# Nanobody design against Pseudomonas ferredoxin

The target was a ferredoxin from Pseudomonas.

Target sequence: MTATTPKRRRGRVAEDEIQSKPEWSQIPEHTRHVMLCTGPRCVQRGALPLWKVLRRELLVANRIETTDGVLLTRSHCQFPCNLGPVLTVYPDRCWYRVANAEDAQRLVREHLIEGQPVPDLLLNGQVS

Starting nanobody, numbered sequentially along the chain: QVQLVESGGALVQPGGSLRLSCAASGFTFDDYITRWYRQAPGKEREWVAGMASDESSISYEDSVKGRFTISRDDARNTVYLQMNSLKPEDTAVYYCNVYIDRNYWGQGTQVTVSS

A model of the two together, with the target as the first chain:
């Protein structure tokens, strides 16, 4: 009775226990895969708070991991880092600069809900 | 313990109004995203409305836009769905939902719109 249920000082979480849940064995439903870079160079450009904004807006509109919705993922560098924070949308192959919460909200409303790319945020064509 | 209890479902005539309530315990609504869903017999549960924890973002399914309003009373820790201009196709069991680390559901309240 030594390693199966070690109690930390107040008793509920084993220090070294790897967490597992059945839903983490599934690929969630989605029509689009949206990847926000949270690698170091995008973090320096303000990427971290954008994750919460994106997720909030998608959850409010029932677009997280739903048939007509989004699989939202944090990624490492996707390039072009100097034009970041970078967000990509697949299968649309849209590469966006998302500089602030307003840009994130526009992206969700216009592209991810209404299906219309947001041209003034697009990076496609700037890197060639 | 997270608990949601819906109430206010009734039989109403077409064109009528009804307000549903969802009382919460084990958490407060102002920390989390809240949604309403509905399920008609033999159909899949469908999303109706959603509200961000600070009420700054609200969204509605297209068929209820302009007729339904989600709102919240933080003193009572209760979320509401005001339903106006009700139609027979609004007949369903209505469910309150909160997203914390996963979806939590109430037991539902029956709304029937019939002549």
């Amino acid at each position: 009775m030594t390693a199966t249920t070690p109690k930390r000082r107040r008793g509920r979480v084993a220090e070294d226990e790897i967490q597992s849940k059945p839903e983490w064995s599934q690929i969630p439903e989605h029509t689009r895969h949206v990847m926000l870079c949270t690698g170091p160079r995008c973090v320096q450009r303000g990427a971290l708070p954008l994750w919460k904004v994106l997720r909030r807006e998608l959850l409010v509109a029932n677009r997280i991991e739903t048939t007509d919705g989004v699989l939202l993922t944090r990624s490492h560098c996707q390039f072009p880092c100097n034009l970041g924070p970078v967000l990509t949308v697949y299968p649309d192959r849209c590469w966006y600069r998302v500089a602030n919460a307003e840009d994130a909200q526009r992206l969700v409303r216009e592209h991810l809900i209404e299906g219309q790319p947001v041209p003034d945020l697009l990076l496609n064509g700037q890197v060639s | 313990q997270v608990q949601l209890v819906e109430s206010g479902g009734a039989l109403v005539q077409p064109g009528g109004s009804l307000r549903l309530s969802c009382a919460a315990s084990g958490f407060t609504f102002d920390d989390y995203i809240t949604r309403w869903y509905r399920q008609a017999p033999g159909k899949e549960r469908e999303w109706v409305a959603g509200m961000a924890s600070d009420e700054s973002s609200i969204s509605y399914e297209d068929s209820v836009k302009g007729r339904f309003t989600i709102s919240r009373d933080d003193a009572r820790n209760t979320v509401y769905l005001q339903m106006n201009s009700l139609k027979p196709e609004d007949t369903a069991v209505y469910y309150c939902n909160v997203y914390i680390d996963r979806n939590y559901w109430g037991q539902g309240t029956q709304v029937t719109v019939s002549s």

All structures and effects on binding described here were computed, not measured.

## CDR3 and the loops facing the target helix

Mutating the binder's Tyr99 to Asp and Asp101 to Phe, both in CDR3, put the variant behind the starting baseline in the prediction. Neither original residue had a steady contact. Asp99 only grazed target Leu59, and Phe101 found no partner. Binder Ser57 gained packing on target Val60, but binder Arg102 came near target Arg55, a pairing of like charges that may have contributed to the decline.

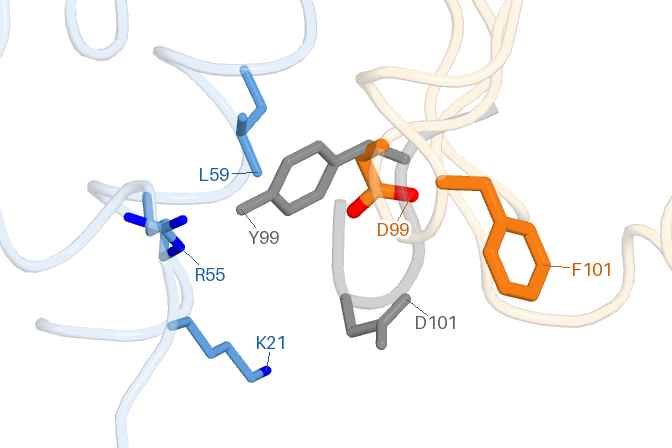
Binder Tyr99 to Asp and Asp101 to Phe with target Lys21, Arg55 and Leu59, showing old side chains in gray, new ones in orange and target residues in blue. Throughout, dashed lines are the polar contacts of just the one model drawn; the text goes by what most predictions agree on, which may be fewer bonds.

Binder Ser57 to Ile, in CDR2, was predicted to be very harmful. The serine had hydrogen-bonded to target Glu57, which an isoleucine side chain cannot do. The variant could not be placed reliably on the target, so its contacts were unknown.

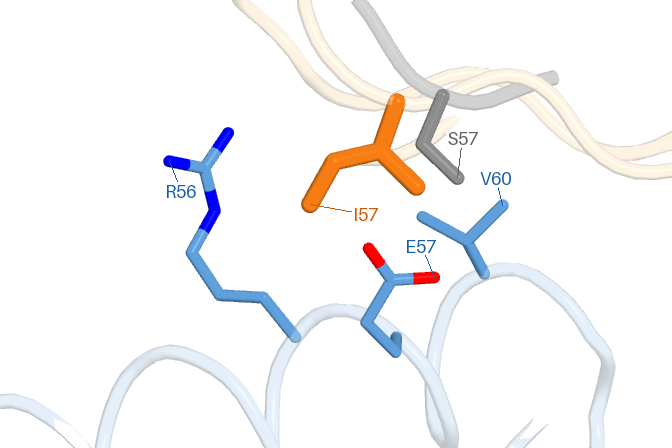
Binder Ser57 to Ile with target Arg56, Glu57 and Val60.

Changing binder Ala52 to Ser in CDR2 along with Tyr99 to Phe was predicted to be harmless, though no improvement. Ser52 rested on target Arg56 as the alanine had. Phe99 packed on target Leu59, while binder Asp54 lost its salt bridge to target Arg56. The gain and loss may have offset each other, and the baseline stayed.

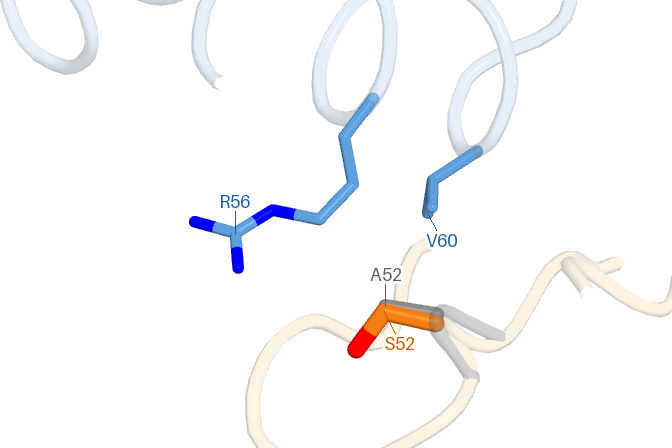
Binder Ala52 to Ser with target Arg56 and Val60.

With binder Thr28 to Glu in CDR1 and Ile58 to Thr in CDR2, the prediction fell far behind and yielded no dependable binding position. Thr28 had made no steady contact and Ile58 had only brushed target Val60, so the old contacts explained little.

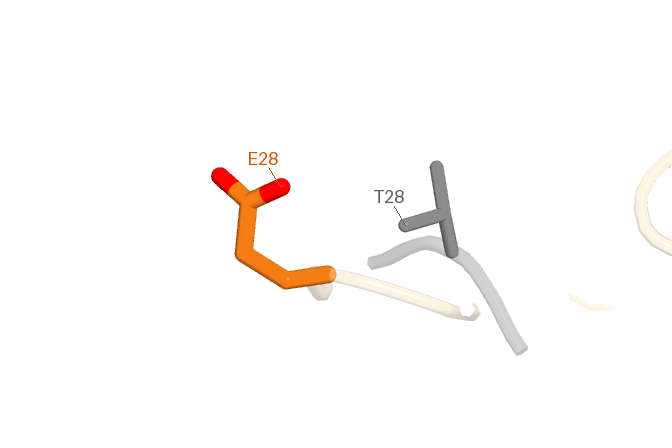
Binder Thr28 to Glu, laid onto the earlier design's pose, with no target residue near enough to draw.

Binder Ile33 to Val in CDR1, paired with Glu55 to Arg in CDR2, came out ahead in the prediction. The smaller valine kept the isoleucine's packing on target Arg56, Leu59 and Val60, and binder Arg35 now also packed on Leu59. Binder position 55 had no steady contact before or after. Trimming residue 33 may have let the surfaces settle together, but the charge reversal could also have mattered. Both mutations were carried into the new baseline.

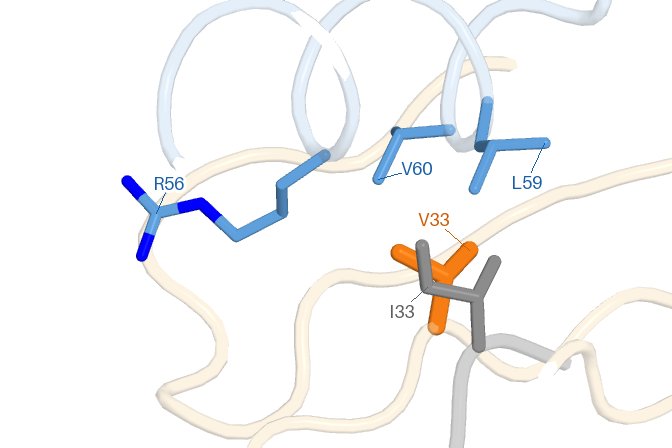
Binder Ile33 to Val with target Arg56, Leu59 and Val60.

## CDR2 at target Glu57, Val60 and Ala61

Binder Ser57 to Thr left the prediction about level. Threonine preserved the hydrogen bond to target Glu57 and added packing on Glu57 and Val60. The site evidently had room for a methyl group beside the hydroxyl, but the extra contact brought no clear benefit, and serine was retained.

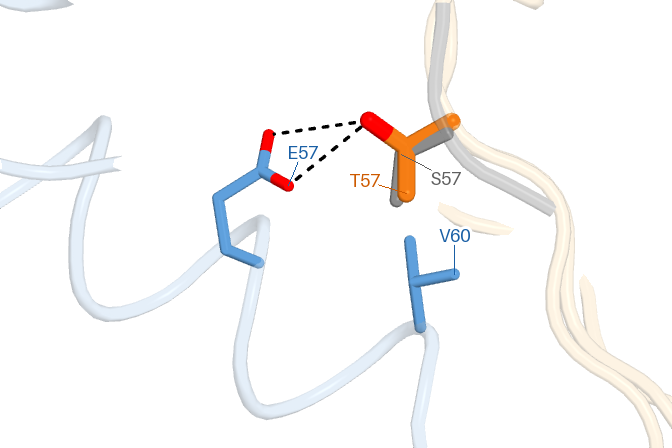
Binder Ser57 to Thr with target Glu57 and Val60.

The mutation of binder Ser57 to Asp was predicted to do severe harm, and no trustworthy complex emerged. It replaced the hydroxyl that had bonded to target Glu57 with a carboxylate, which would probably repel the glutamate.

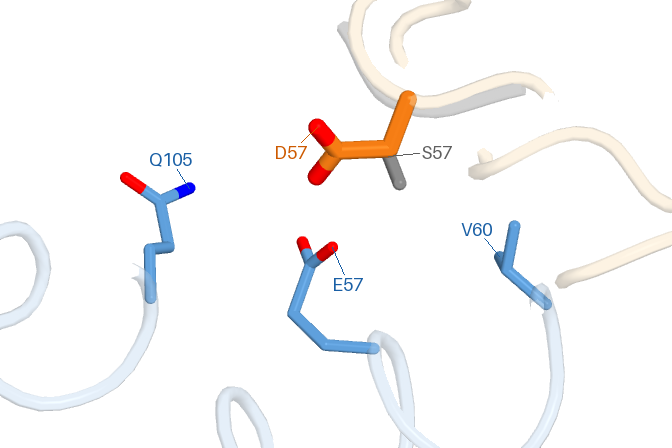
Binder Ser57 to Asp, laid onto the earlier design's pose, with target Glu57, Val60 and Gln105.

A variant combining binder Ser59 to Thr in CDR2 with Tyr99 to Leu came out behind in the prediction. Thr59 kept the serine's packing on target Val60 and Ala61 and added a hydrogen bond to the Val60 backbone. In this baseline, however, Tyr99 had hydrogen-bonded to target Arg55 and packed on both Arg55 and Leu59, and leucine kept only the Leu59 contact. Binder Val33 also lost touch with target Arg56. Removing the tyrosine was the likelier cause, although the mutations were not separated.

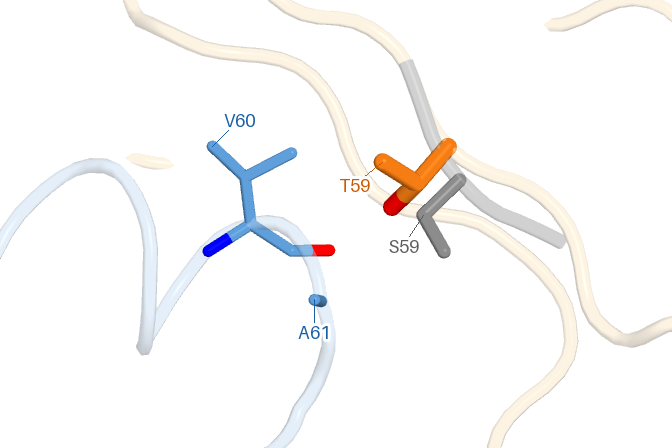
Binder Ser59 to Thr with target Val60 and Ala61.

Binder Ser57 to Ile, now made on the Val33 and Arg55 baseline, was predicted to be strongly harmful. This time the complex could be examined. Isoleucine packed on target Arg56, Glu57 and Val60, but the hydrogen bond to Glu57 was gone, and binder Ser59 no longer rested on target Ala61. Broader packing apparently did not make up for the missing hydroxyl.

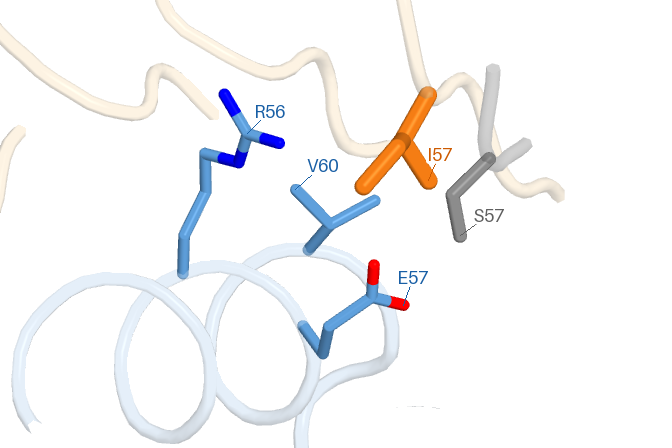
Binder Ser57 to Ile with target Arg56, Glu57 and Val60.

Mutating binder Ala52 to Thr and Ser57 to Met left the variant far behind in the prediction. Thr52 kept the contact with target Arg56 and also reached Val60. Met57 lay against target Glu57 and Val60 without the serine's hydrogen bond, and binder Ser59 again lost target Ala61. The resemblance to the isoleucine variant pointed to position 57, though Thr52 may have shared the blame.

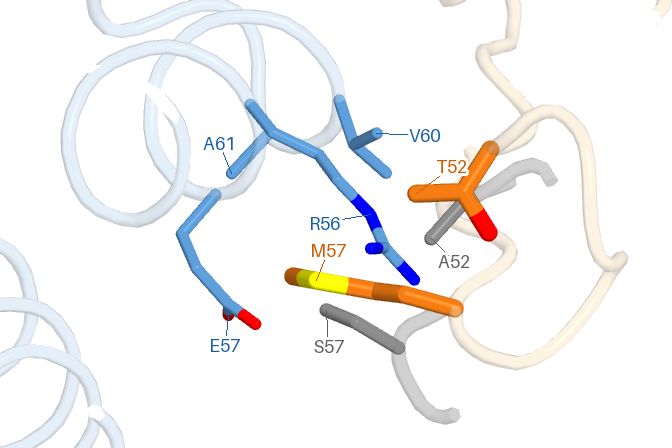
Binder Ser57 to Met and Ala52 to Thr with target Arg56, Glu57, Val60 and Ala61.

Binder Ser59 to Val was predicted to be harmless, and the baseline was left as it was. Valine packed on target Val60 and Ala61 just as serine had. Against these nonpolar partners, the position seemed to need a compact side chain but no hydroxyl.

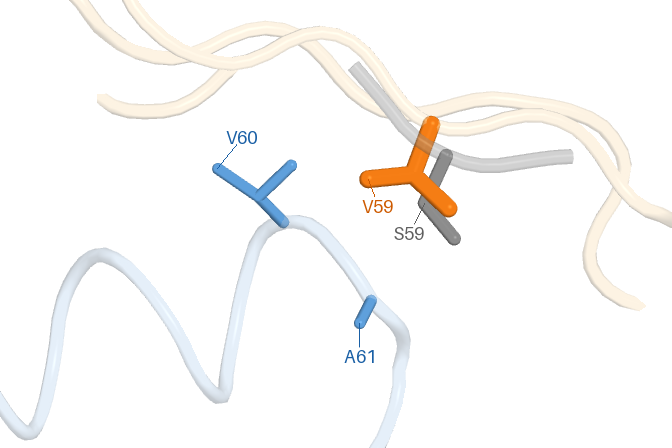
Binder Ser59 to Val with target Val60 and Ala61.

The prediction for binder Gly50 to Pro, in CDR2, dropped far behind the baseline, with no credible placement on the target. The glycine had made only a glancing contact with target Val60. Proline adds bulk, restricts the backbone and removes its amide hydrogen, so it may have distorted the strand leading into the loop.

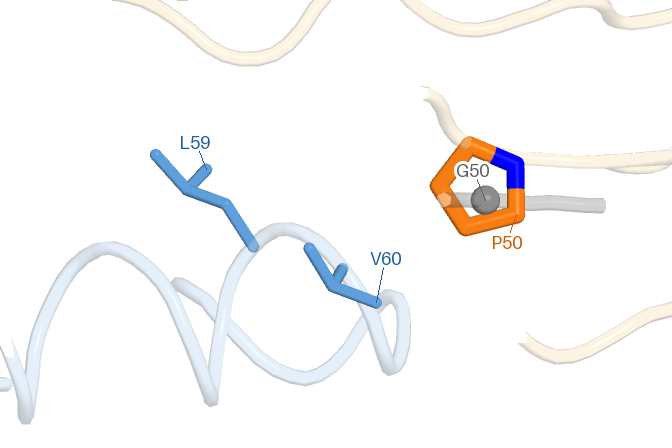
Binder Gly50 to Pro with target Leu59 and Val60.

Binder Ser57 to Val was predicted to be harmful, though less so than isoleucine. Valine packed on target Val60 and gave up the hydrogen bond to Glu57. A salt bridge gained between binder Asp101 and target Lys21 did not rescue the variant. Valine is nearly the same shape as the tolerated threonine, making this the clearest evidence that the hydroxyl mattered.

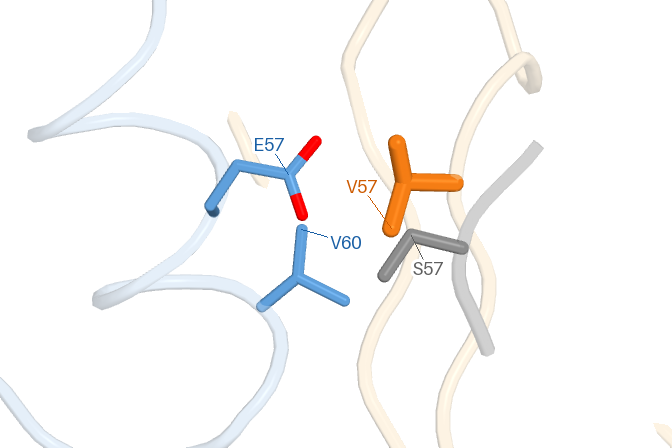
Binder Ser57 to Val with target Glu57 and Val60.

## CDR1, the CDR2 tip and CDR3

Binder Thr28 to Pro, in CDR1, came out far ahead in the prediction and became the baseline. Neither residue had a steady contact with the target, and the differences appeared elsewhere. Binder Tyr99 gained a hydrogen bond and packing with target Glu65, binder Ser57 packed on target Val60, and binder Asp54 lost its salt bridge to target Arg56. Proline may have stiffened CDR1 in a shape that seated the other loops better, but the contacts did not establish a mechanism.

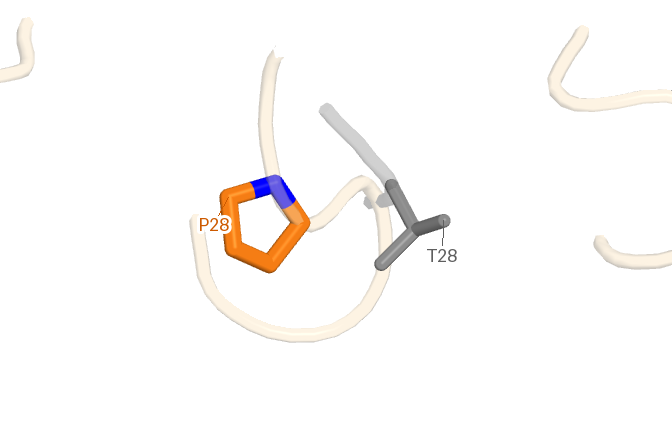
Binder Thr28 to Pro, with the old binder laid onto the new pose and no target residue near enough to draw.

Binder Ser56 to Thr, in CDR2, was predicted to be neutral and was not kept. Both residues merely skimmed target Arg56. The salt bridge from binder Asp54 to that arginine returned without a clear benefit, suggesting that it contributed little.

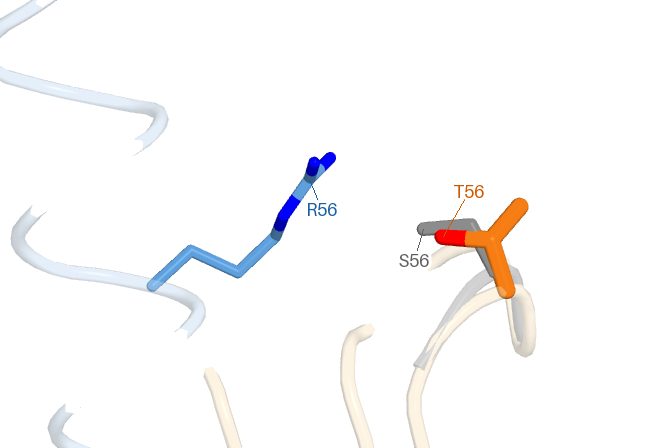
Binder Ser56 to Thr with target Arg56.

Together, binder Asp54 to Ser and Tyr99 to Phe were predicted to be harmful. Asp54 had only lightly touched target Arg56, and serine made no steady contact. Tyr99 had packed on target Leu59, Ile64 and Glu65 and hydrogen-bonded to Glu65, whereas phenylalanine held only Leu59. Phe99 had been tolerated earlier, when the tyrosine had no steady partner. The hydroxyl probably mattered once it was engaged, though an effect of Ser54 could not be excluded.

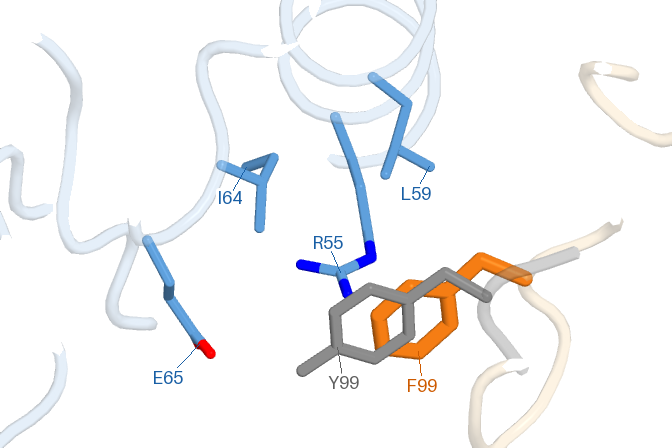
Binder Tyr99 to Phe with target Arg55, Leu59, Ile64 and Glu65.

Binder Arg55 to Gly with Tyr99 to Glu came out behind in the prediction. Binder position 55 remained without a steady contact. Glu99 formed a salt bridge with target Arg55 and still packed on Leu59, but lost the tyrosine's contacts with Ile64 and Glu65. Binder Arg35 lost its hydrogen bond to the target Leu59 backbone, and binder Asp101 lost its salt bridge to target Lys21. These losses seemed to outweigh the new bridge and the end of a like-charge pairing between binder Arg102 and target Lys21. Gly55 may also have loosened CDR2.

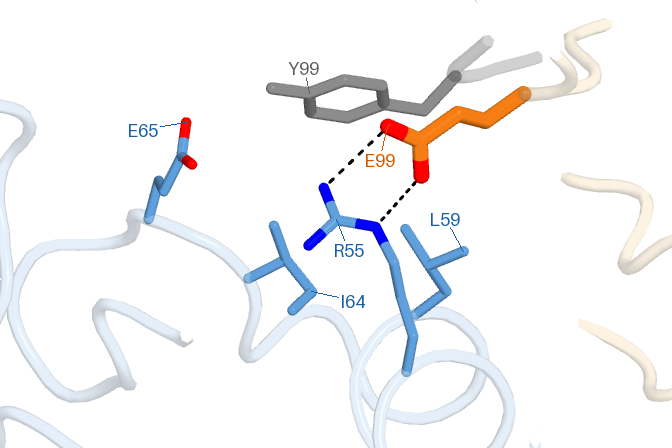
Binder Tyr99 to Glu with target Arg55, Leu59, Ile64 and Glu65.

## What the target wants from a binder

The best design carried Thr28 to Pro, Ile33 to Val and Glu55 to Arg. It came out far ahead of the start in the prediction, and its interface was modelled with moderate confidence.

Final sequence: QVQLVESGGALVQPGGSLRLSCAASGFPFDDYVTRWYRQAPGKEREWVAGMASDRSSISYEDSVKGRFTISRDDARNTVYLQMNSLKPEDTAVYYCNVYIDRNYWGQGTQVTVSS

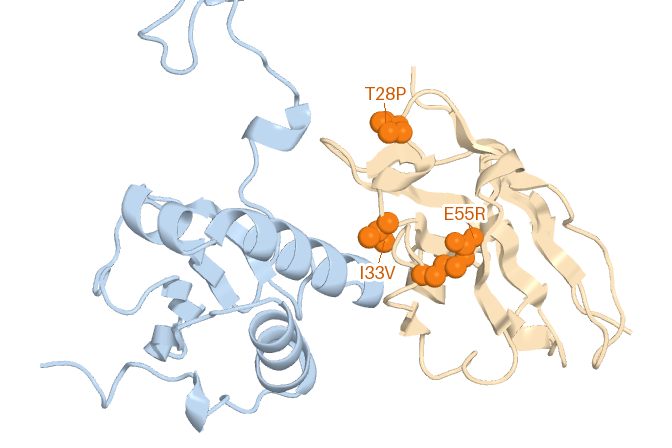
The whole final complex, with the target in pale blue, the binder in pale orange and side chains that differ from the start as orange spheres.

The predictions favored compact side chains against the target's helical patch of Arg56, Leu59, Val60 and Ala61, supplied by binder Val33, Ala52 and Ser59, with valine also acceptable at 59. The clearest preference was for a small hydroxyl residue, serine or threonine, at binder position 57 to hydrogen-bond with target Glu57. Binder Arg35, Tyr37 and Trp47 were never varied, but in the model Arg35 bonded to the target Leu59 backbone, Tyr37 bonded to Asn62, and Trp47 covered Ala61 and Asn62.

In CDR3, the predictions favored keeping Tyr99, which packed on target Leu59 and Ile64 and bonded to Glu65, although it was never mutated alone. Binder Asp101 and Arg102 formed salt bridges with target Lys21 and Glu23, respectively. Away from the contacts, proline at binder position 28 gave the largest predicted gain from a single mutation.

The predictions argued against nonpolar or acidic residues at binder position 57, proline at 50, and trading an engaged Tyr99 for a residue that reached less of the target. Added packing or a new salt bridge did not compensate in variants that lost the hydrogen bond from Ser57 or Tyr99.